# Side-chain requirements for a nanobody against a Death-on-curing protein

A surface that mixes small nonpolar residues, exposed aromatic rings and charges of both signs poses a difficult chemical problem. A binder must cover the nonpolar parts closely while compensating the polar groups it strips of water. The site examined here, formed by helices and loops of a Death-on-curing protein from Actinomycetes, was such a surface, and the binder was a 112-residue nanobody. Every structure and binding outcome below was predicted from a modelled interface, and none was measured.

Target sequence: MTEYLDRDDVLVAGAAGVGVEFRVADYGLLDAAVARPQATAFGVDAYPDLFTKAAALLQFLVRNHALVDGNKRTAWAAAWTFLYLNGVELDPDVDVDDAENFINSVVTEGDSQLSELAPELRAFSSE

Starting nanobody: EVQLVESGGGLVQAGGSLRLSCVASGITISNHLLAWYRQPPGNERDWVATIDSEFAYYADSVKGRFTVSRDNAKNTLYLQMNSLEPEDTATYYCWDKKNDIWGQGTLVTVSS

Structure prediction before any mutation:
Amino acid sequence: MTEYLDRDDVLVAGAAGVGVEFRVADYGLLDAAVARPQATAFGVDAYPDLFTKAAALLQFLVRNHALVDGNKRTAWAAAWTFLYLNGVELDPDVDVDDAENFINSVVTEGDSQLSELAPELRAFSSE
Amino acid sequence: EVQLVESGGGLVQAGGSLRLSCVASGITISNHLLAWYRQPPGNERDWVATIDSEFAYYADSVKGRFTVSRDNAKNTLYLQMNSLEPEDTATYYCWDKKNDIWGQGTLVTVSS
């Protein structure tokens, strides 16, 4: 059974990563991001894979500016918090520059598919 | 001119149903991320539901009662609202994320 984050989980993850400048600009966009991993089509889970679910959360947060600042760091933190709750750990030796480049690439892709983002996100896991 | 126009709001008793429509003109919305928001009297605008392609997701407060859908042939976004409660009283807005365009809103009043 997949464990999902709620609004407070994402706020806690974001505050931990962003620090003192952490402020919500739009709670509606935040709630939409939180709900996205649970999307359905015709009653069927739209994103059955954990990394696709994590990518859906991350992509929305990166692109939609629910926060005044720290959207990228919150997106990263929230995605890995979600994955951790579901038994997936971030590689402790992750290259910070590689992670930053990945996140920056998500910002610029207007209609990128989650099927492309999910494997990239998986590459950061310890497996 | 690109615009979104909501309709279908009105007065309804608690437990009732309404179907809201949002008709787009000047653009095709068939592949856009579309959302419904609502603004209760004297409060901030809150997210209600989003549809992206054929995938839908909802705020916890409306999950199971509201259904968002899209009719590409009519270039129209819908919100089916069932089991309405007084707390659902608000002006409902549709939003097209791609163009960052809001409709002017349609008022829903749910009486007890």

Residues were numbered sequentially along each chain, without an antibody numbering scheme. In the starting model, nanobody framework residues Y37 and W47 lay against the target helix around G28. CDR2 reached target R36 and the following loop, while CDR3 touched target L29 and N64. Each variant was made from, and compared with, the best design so far, termed the parent.

## 1. Y57I

Due to Y57I, the predicted interaction was undermined. The parent's CDR2 tyrosine lay across target A32, A35, R36 and A39, whereas the variant could not be placed reliably. Isoleucine is hydrophobic, but its branched shape probably covered these small residues less well than a flat ring.

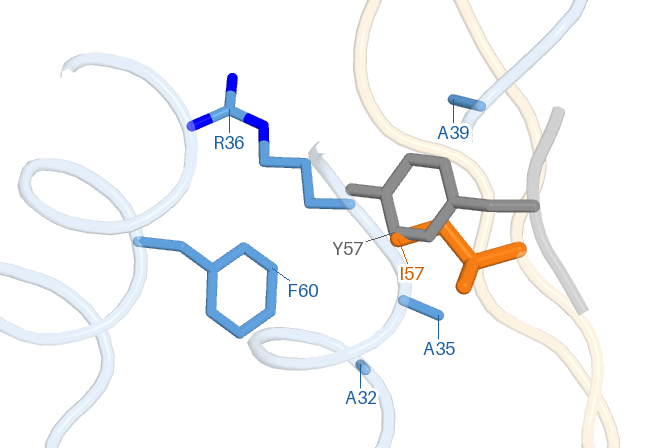
The Y57I site with target A32, A35, R36, A39 and F60, showing the old side chain in gray, the new in orange and target residues in blue. Only one of the repeated predictions is pictured each time, with dashes for its possible hydrogen bonds; the text follows the consensus of the predictions, so the two can differ.

## 2. Y57D

As a result of Y57D, predicted affinity decreased, and the binding geometry became uncertain. Although target R36 offered a positive charge nearby, aspartate presumably paid too much for losing the ring and bringing a carboxylate against alanines.

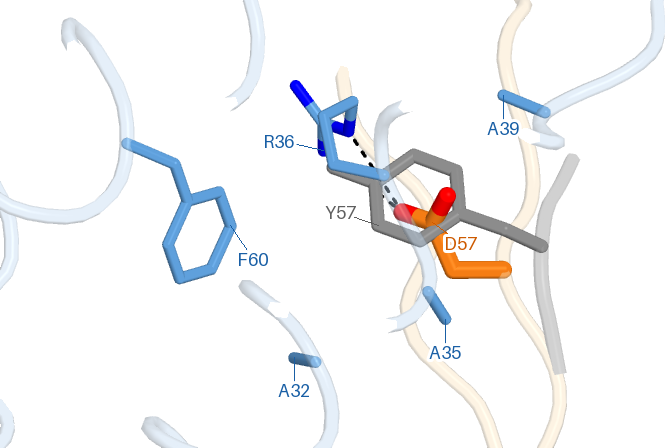
Y57D beside target A32, A35, R36, A39 and F60.

## 3. D52G

The computed outcome for D52G, relative to the parent, was a large loss. This CDR2 aspartate had formed a salt bridge with target R36, and no dependable complex emerged without it. Glycine probably left the arginine uncompensated and may also have loosened the loop.

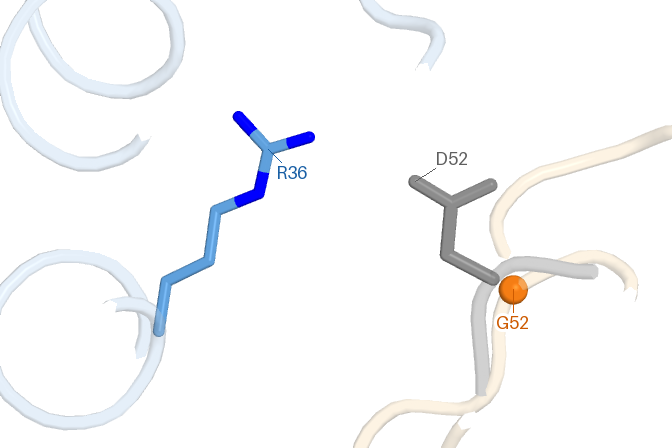
D52G and target R36.

## 4. A56Y

Owing to A56Y, the modelled interaction was weakened. Nanobody A56, in CDR2, had made a backbone-to-backbone hydrogen bond with target T40. The variant lacked a trustworthy pose, so crowding where the two main chains met could only be inferred.

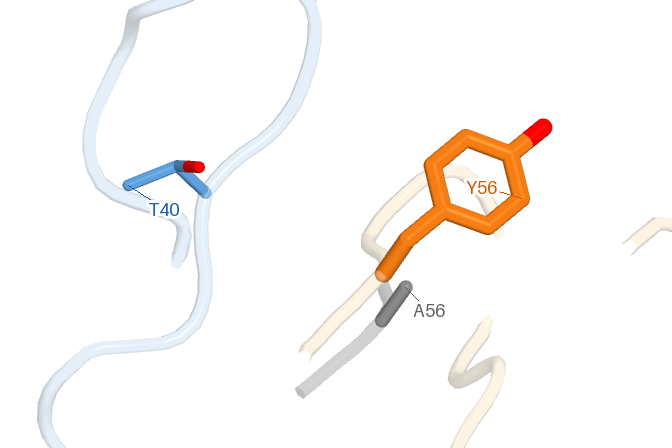
A56Y next to target T40.

## 5. Y57P

With Y57P, expected affinity fell, and the nanobody's position was poorly defined. Proline removed the ring that had covered target A32, A35, R36 and A39. It also restricts the backbone, which may have disturbed the adjacent hydrogen bond to target T40.

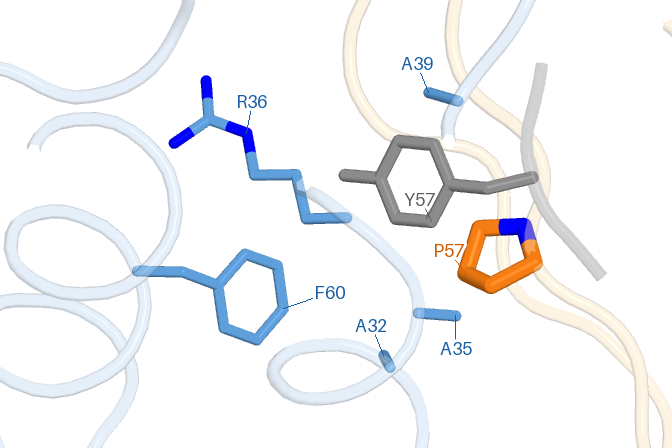
Y57P with target A32, A35, R36, A39 and F60.

## 6. W95S

Against the parent, W95S was a predicted loss. The CDR3 tryptophan had rested on target L29, while the serine variant gave no convincing arrangement. A small polar side chain was probably unable to replace the hydrophobic cover supplied by the indole.

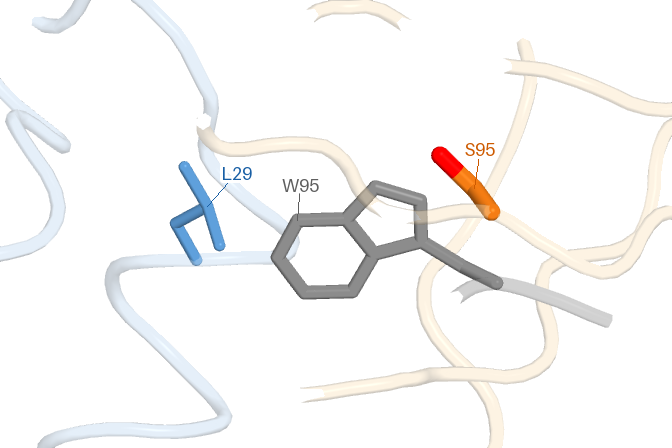
W95S opposite target L29.

## 7. A56V

A56V left the predicted interaction essentially undisturbed. The backbone hydrogen bond to target T40 survived, suggesting room for a modest side chain. Nanobody F55 gained contact with target T40, and nanobody W95 and K97 with target F60, while nanobody Y57 lost target A32. With no net benefit, alanine was retained.

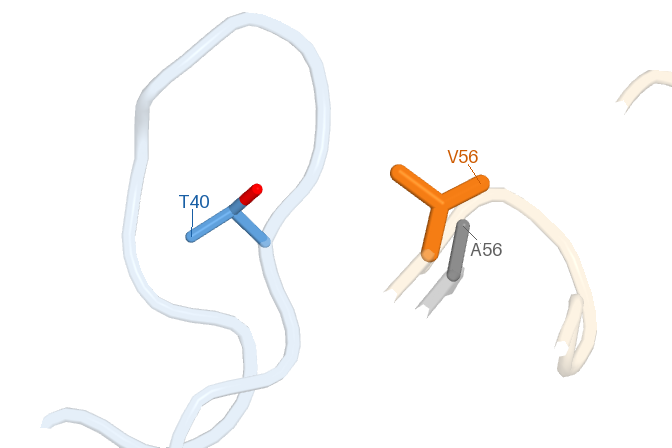
A56V alongside target T40.

## 8. E54W

As a result of E54W, predicted affinity decreased sharply. The CDR2 glutamate had only grazed target T40, A41 and F42, so lost contacts hardly explained the effect. No reliable pose was obtained, but the rigid indole may have been too bulky beside this loop.

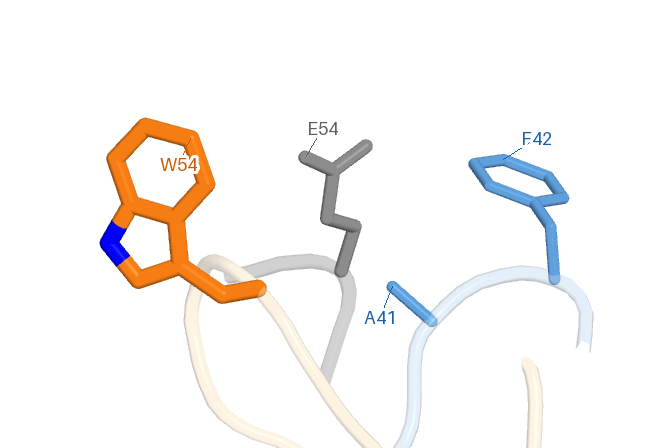
E54W, with the variant laid onto the parent's pose, near target A41 and F42.

## 9. D52E

The predicted outcome for D52E was a gain over the parent. Glutamate preserved the salt bridge with target R36 and added a hydrogen bond to target Y47, plausibly through its longer reach.

The pose also shifted. Nanobody Y37, F55 and W95 picked up target L29, T40 and F60, respectively, while the backbone bond to target T40 and the contact of nanobody Y57 with target A32 were lost. The benefit therefore could not be assigned to one contact. D52E was carried forward.

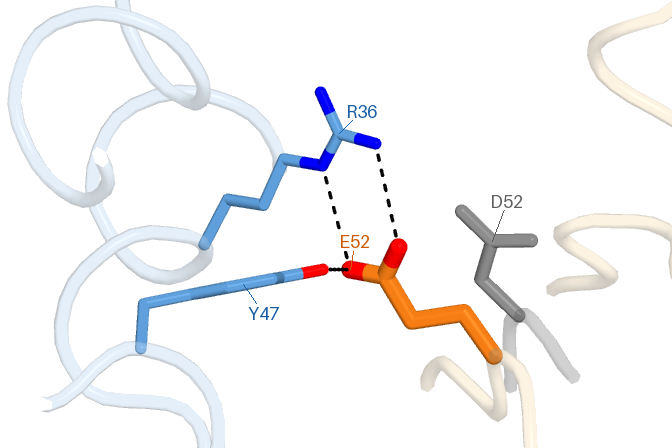
D52E with target R36 and Y47.

## 10. L33M

Due to L33M, the predicted interaction was greatly reinforced. The CDR1 leucine had scarcely reached target R36 and F60, whereas methionine packed against F60. Its longer, flexible chain and polarizable sulfur probably suited the aromatic ring.

The nanobody moved again, restoring the backbone bond between its A56 and target T40 and bringing its E54 and F55 against target F42 and Y47, respectively. Nanobody Y37 lost target L29, F55 lost target T40, and E52 lost its hydrogen bond to target Y47. The variant became the parent.

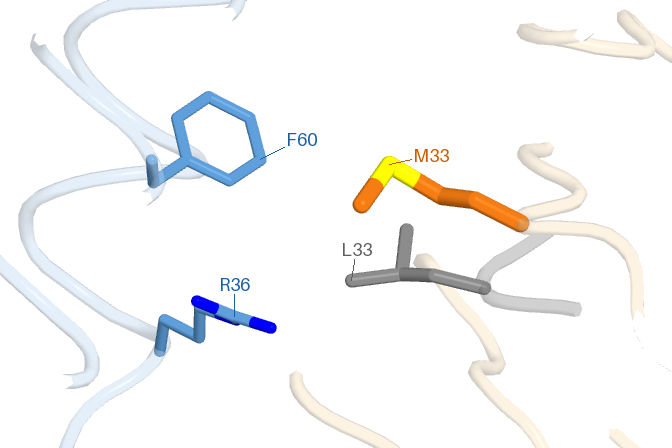
L33M facing target R36 and F60.

## 11. A56W

With A56W, computed affinity dropped steeply. Tryptophan kept the backbone bond to target T40 and added packing on target A41 and F42. However, nanobody E54 lost target F42, nanobody F55 lost target Y47, and a hydrogen bond between framework K63 and target Q38 disappeared. Together with the tyrosine and valine results, this suggested that large rings here disrupted neighbouring interactions.

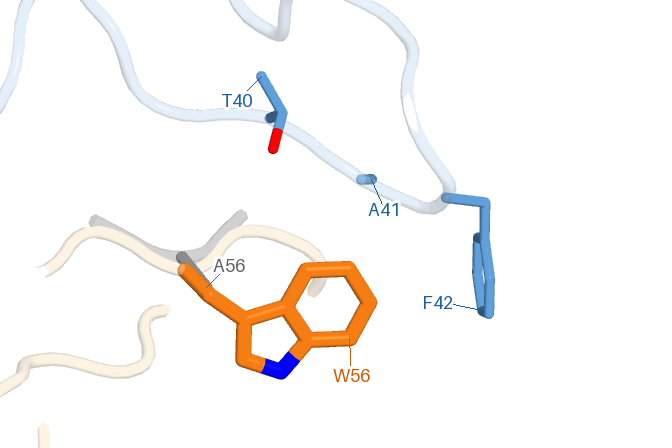
A56W with target T40, A41 and F42.

## 12. F55S

Compared with the parent, F55S was a predicted gain. The CDR2 phenylalanine had packed on target A41, A46 and Y47, whereas serine formed hydrogen bonds with target Y47 and D111. A small hydroxyl side chain apparently served these polar groups better than a ring, despite offering less hydrophobic surface. Serine joined E52 and M33 in the parent.

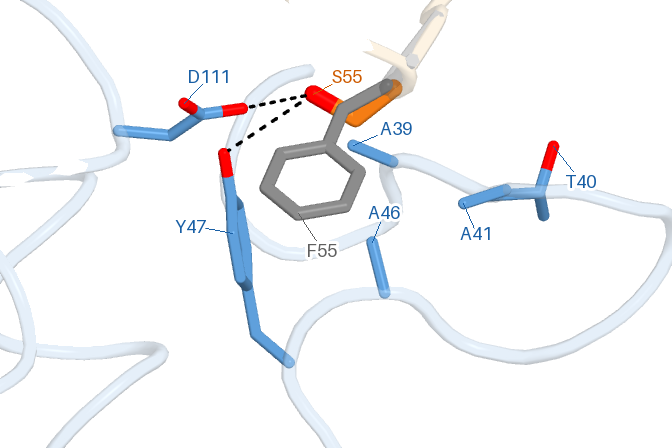
F55S among target A39, T40, A41, A46, Y47 and D111.

## 13. E54M

Under E54M, the modelled interaction was effectively unchanged. Glutamate's packing on target F42 gave way to marginal contacts with target T40, A41 and D111, while nanobody E52 packed against D111 and nanobody S53 hydrogen-bonded to it. These changes may have offset one another. The charge at position 54 seemed dispensable, but the mutation was not adopted.

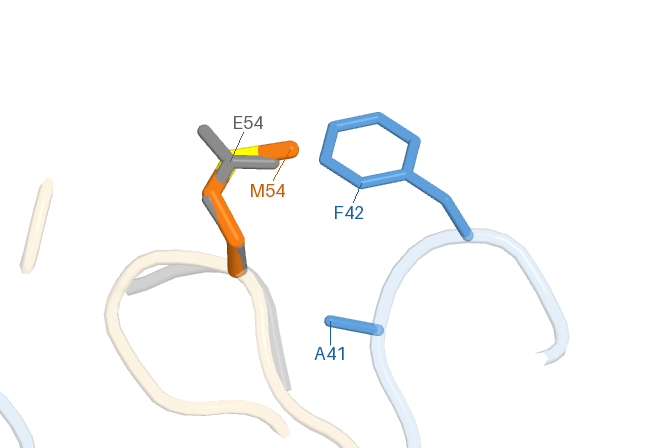
E54M near target A41 and F42.

## 14. Y57H

As a result of Y57H, predicted affinity decreased. Histidine still covered target A32, A35, R36 and A39, and it added a hydrogen bond to the A32 backbone, so the contacts alone did not explain the decline. The smaller, more polar ring may have been costlier to bury.

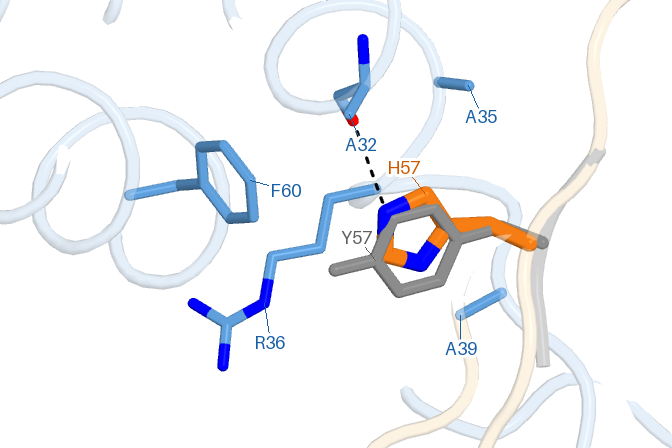
Y57H against target A32, A35, R36, A39 and F60.

## 15. Y57F

The computed outcome for Y57F, relative to the parent, was a wash. Phenylalanine retained tyrosine's packing partners and also reached target F60. The six-membered aromatic ring thus appeared to matter more than the hydroxyl, in keeping with the earlier substitutions here. Tyrosine stayed in place.

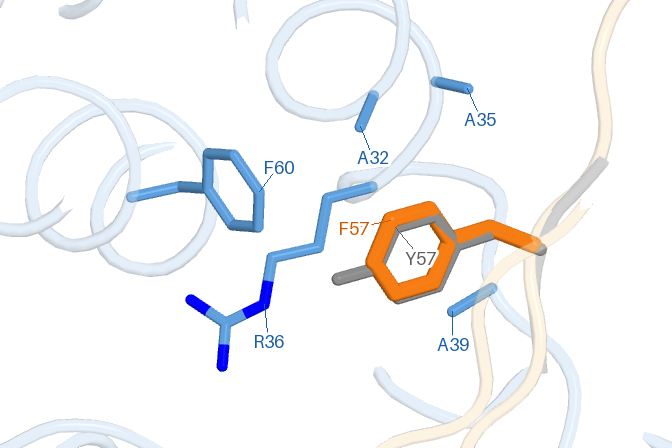
Y57F with target A32, A35, R36, A39 and F60.

## 16. S55Y

Due to S55Y, the predicted interaction was undermined. Tyrosine packed on target A41, A46 and Y47, much as phenylalanine had, and gave up serine's hydrogen bonds to target Y47 and D111. A hydroxyl apparently helped only when held close to the nanobody backbone. The mutation was not kept.

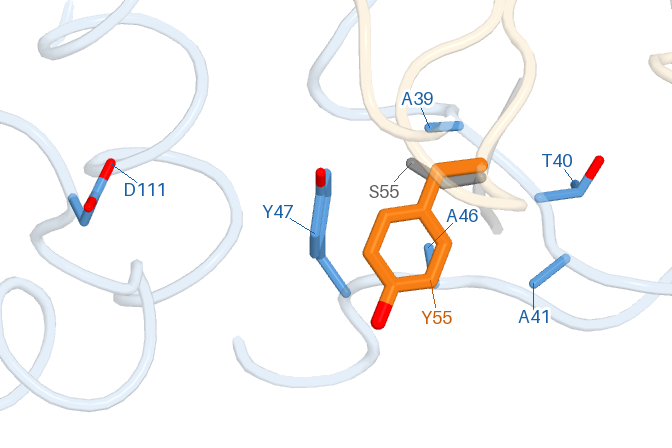
S55Y among target A39, T40, A41, A46, Y47 and D111.

## The resulting design and the demands of the site

The best design combined L33M, D52E and F55S. Its interface was modelled with confidence, and it was predicted to bind far better than the starting nanobody.

Final nanobody: EVQLVESGGGLVQAGGSLRLSCVASGITISNHMLAWYRQPPGNERDWVATIESESAYYADSVKGRFTVSRDNAKNTLYLQMNSLEPEDTATYYCWDKKNDIWGQGTLVTVSS

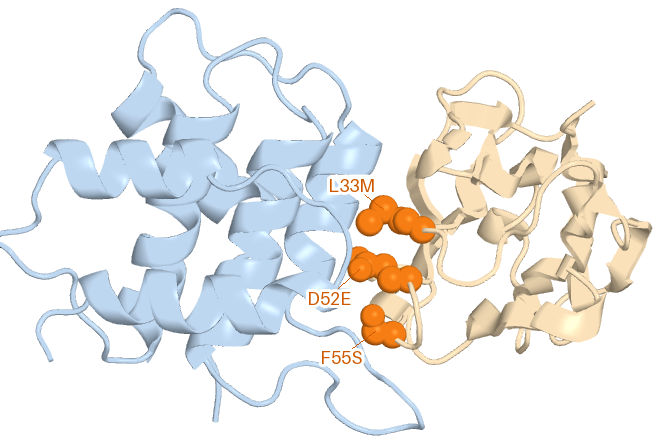
The whole final complex, with the target in pale blue, the nanobody in pale orange and side chains that differ from the start as orange spheres.

On the target's helices, the predictions favored well-fitted nonpolar side chains: methionine at nanobody position 33 against target F60, tyrosine or phenylalanine at 57 across target A32 to A39, and tryptophan over serine at 95 against target L29. They also favored an acid at nanobody position 52 for target R36, with glutamate ahead of aspartate, although it finally lay near the like charge of target D111.

Along the target's loops, the predictions favored compact or flexible side chains. Serine at nanobody position 55 supplied hydrogen bonds to target Y47 and D111, alanine or valine at 56 accommodated backbone pairing with target T40, and glutamate or methionine served at 54.

Other contacts supported the final model but were not tested by mutation. Nanobody W47 covered target G28, D31, A32 and A35, and nanobody K63 hydrogen-bonded to target Q38. Nanobody K97 hydrogen-bonded to target N64 and formed a salt bridge with target E109.

The predictions argued against large aromatic rings at nanobody positions 54 to 56, removal of the acid at 52, and smaller or non-aromatic replacements at 57. Overall, they favored a binder that placed hydrophobic bulk on the helices, paired the arginine with a carboxylate and kept bulky rings away from the loop around target T40.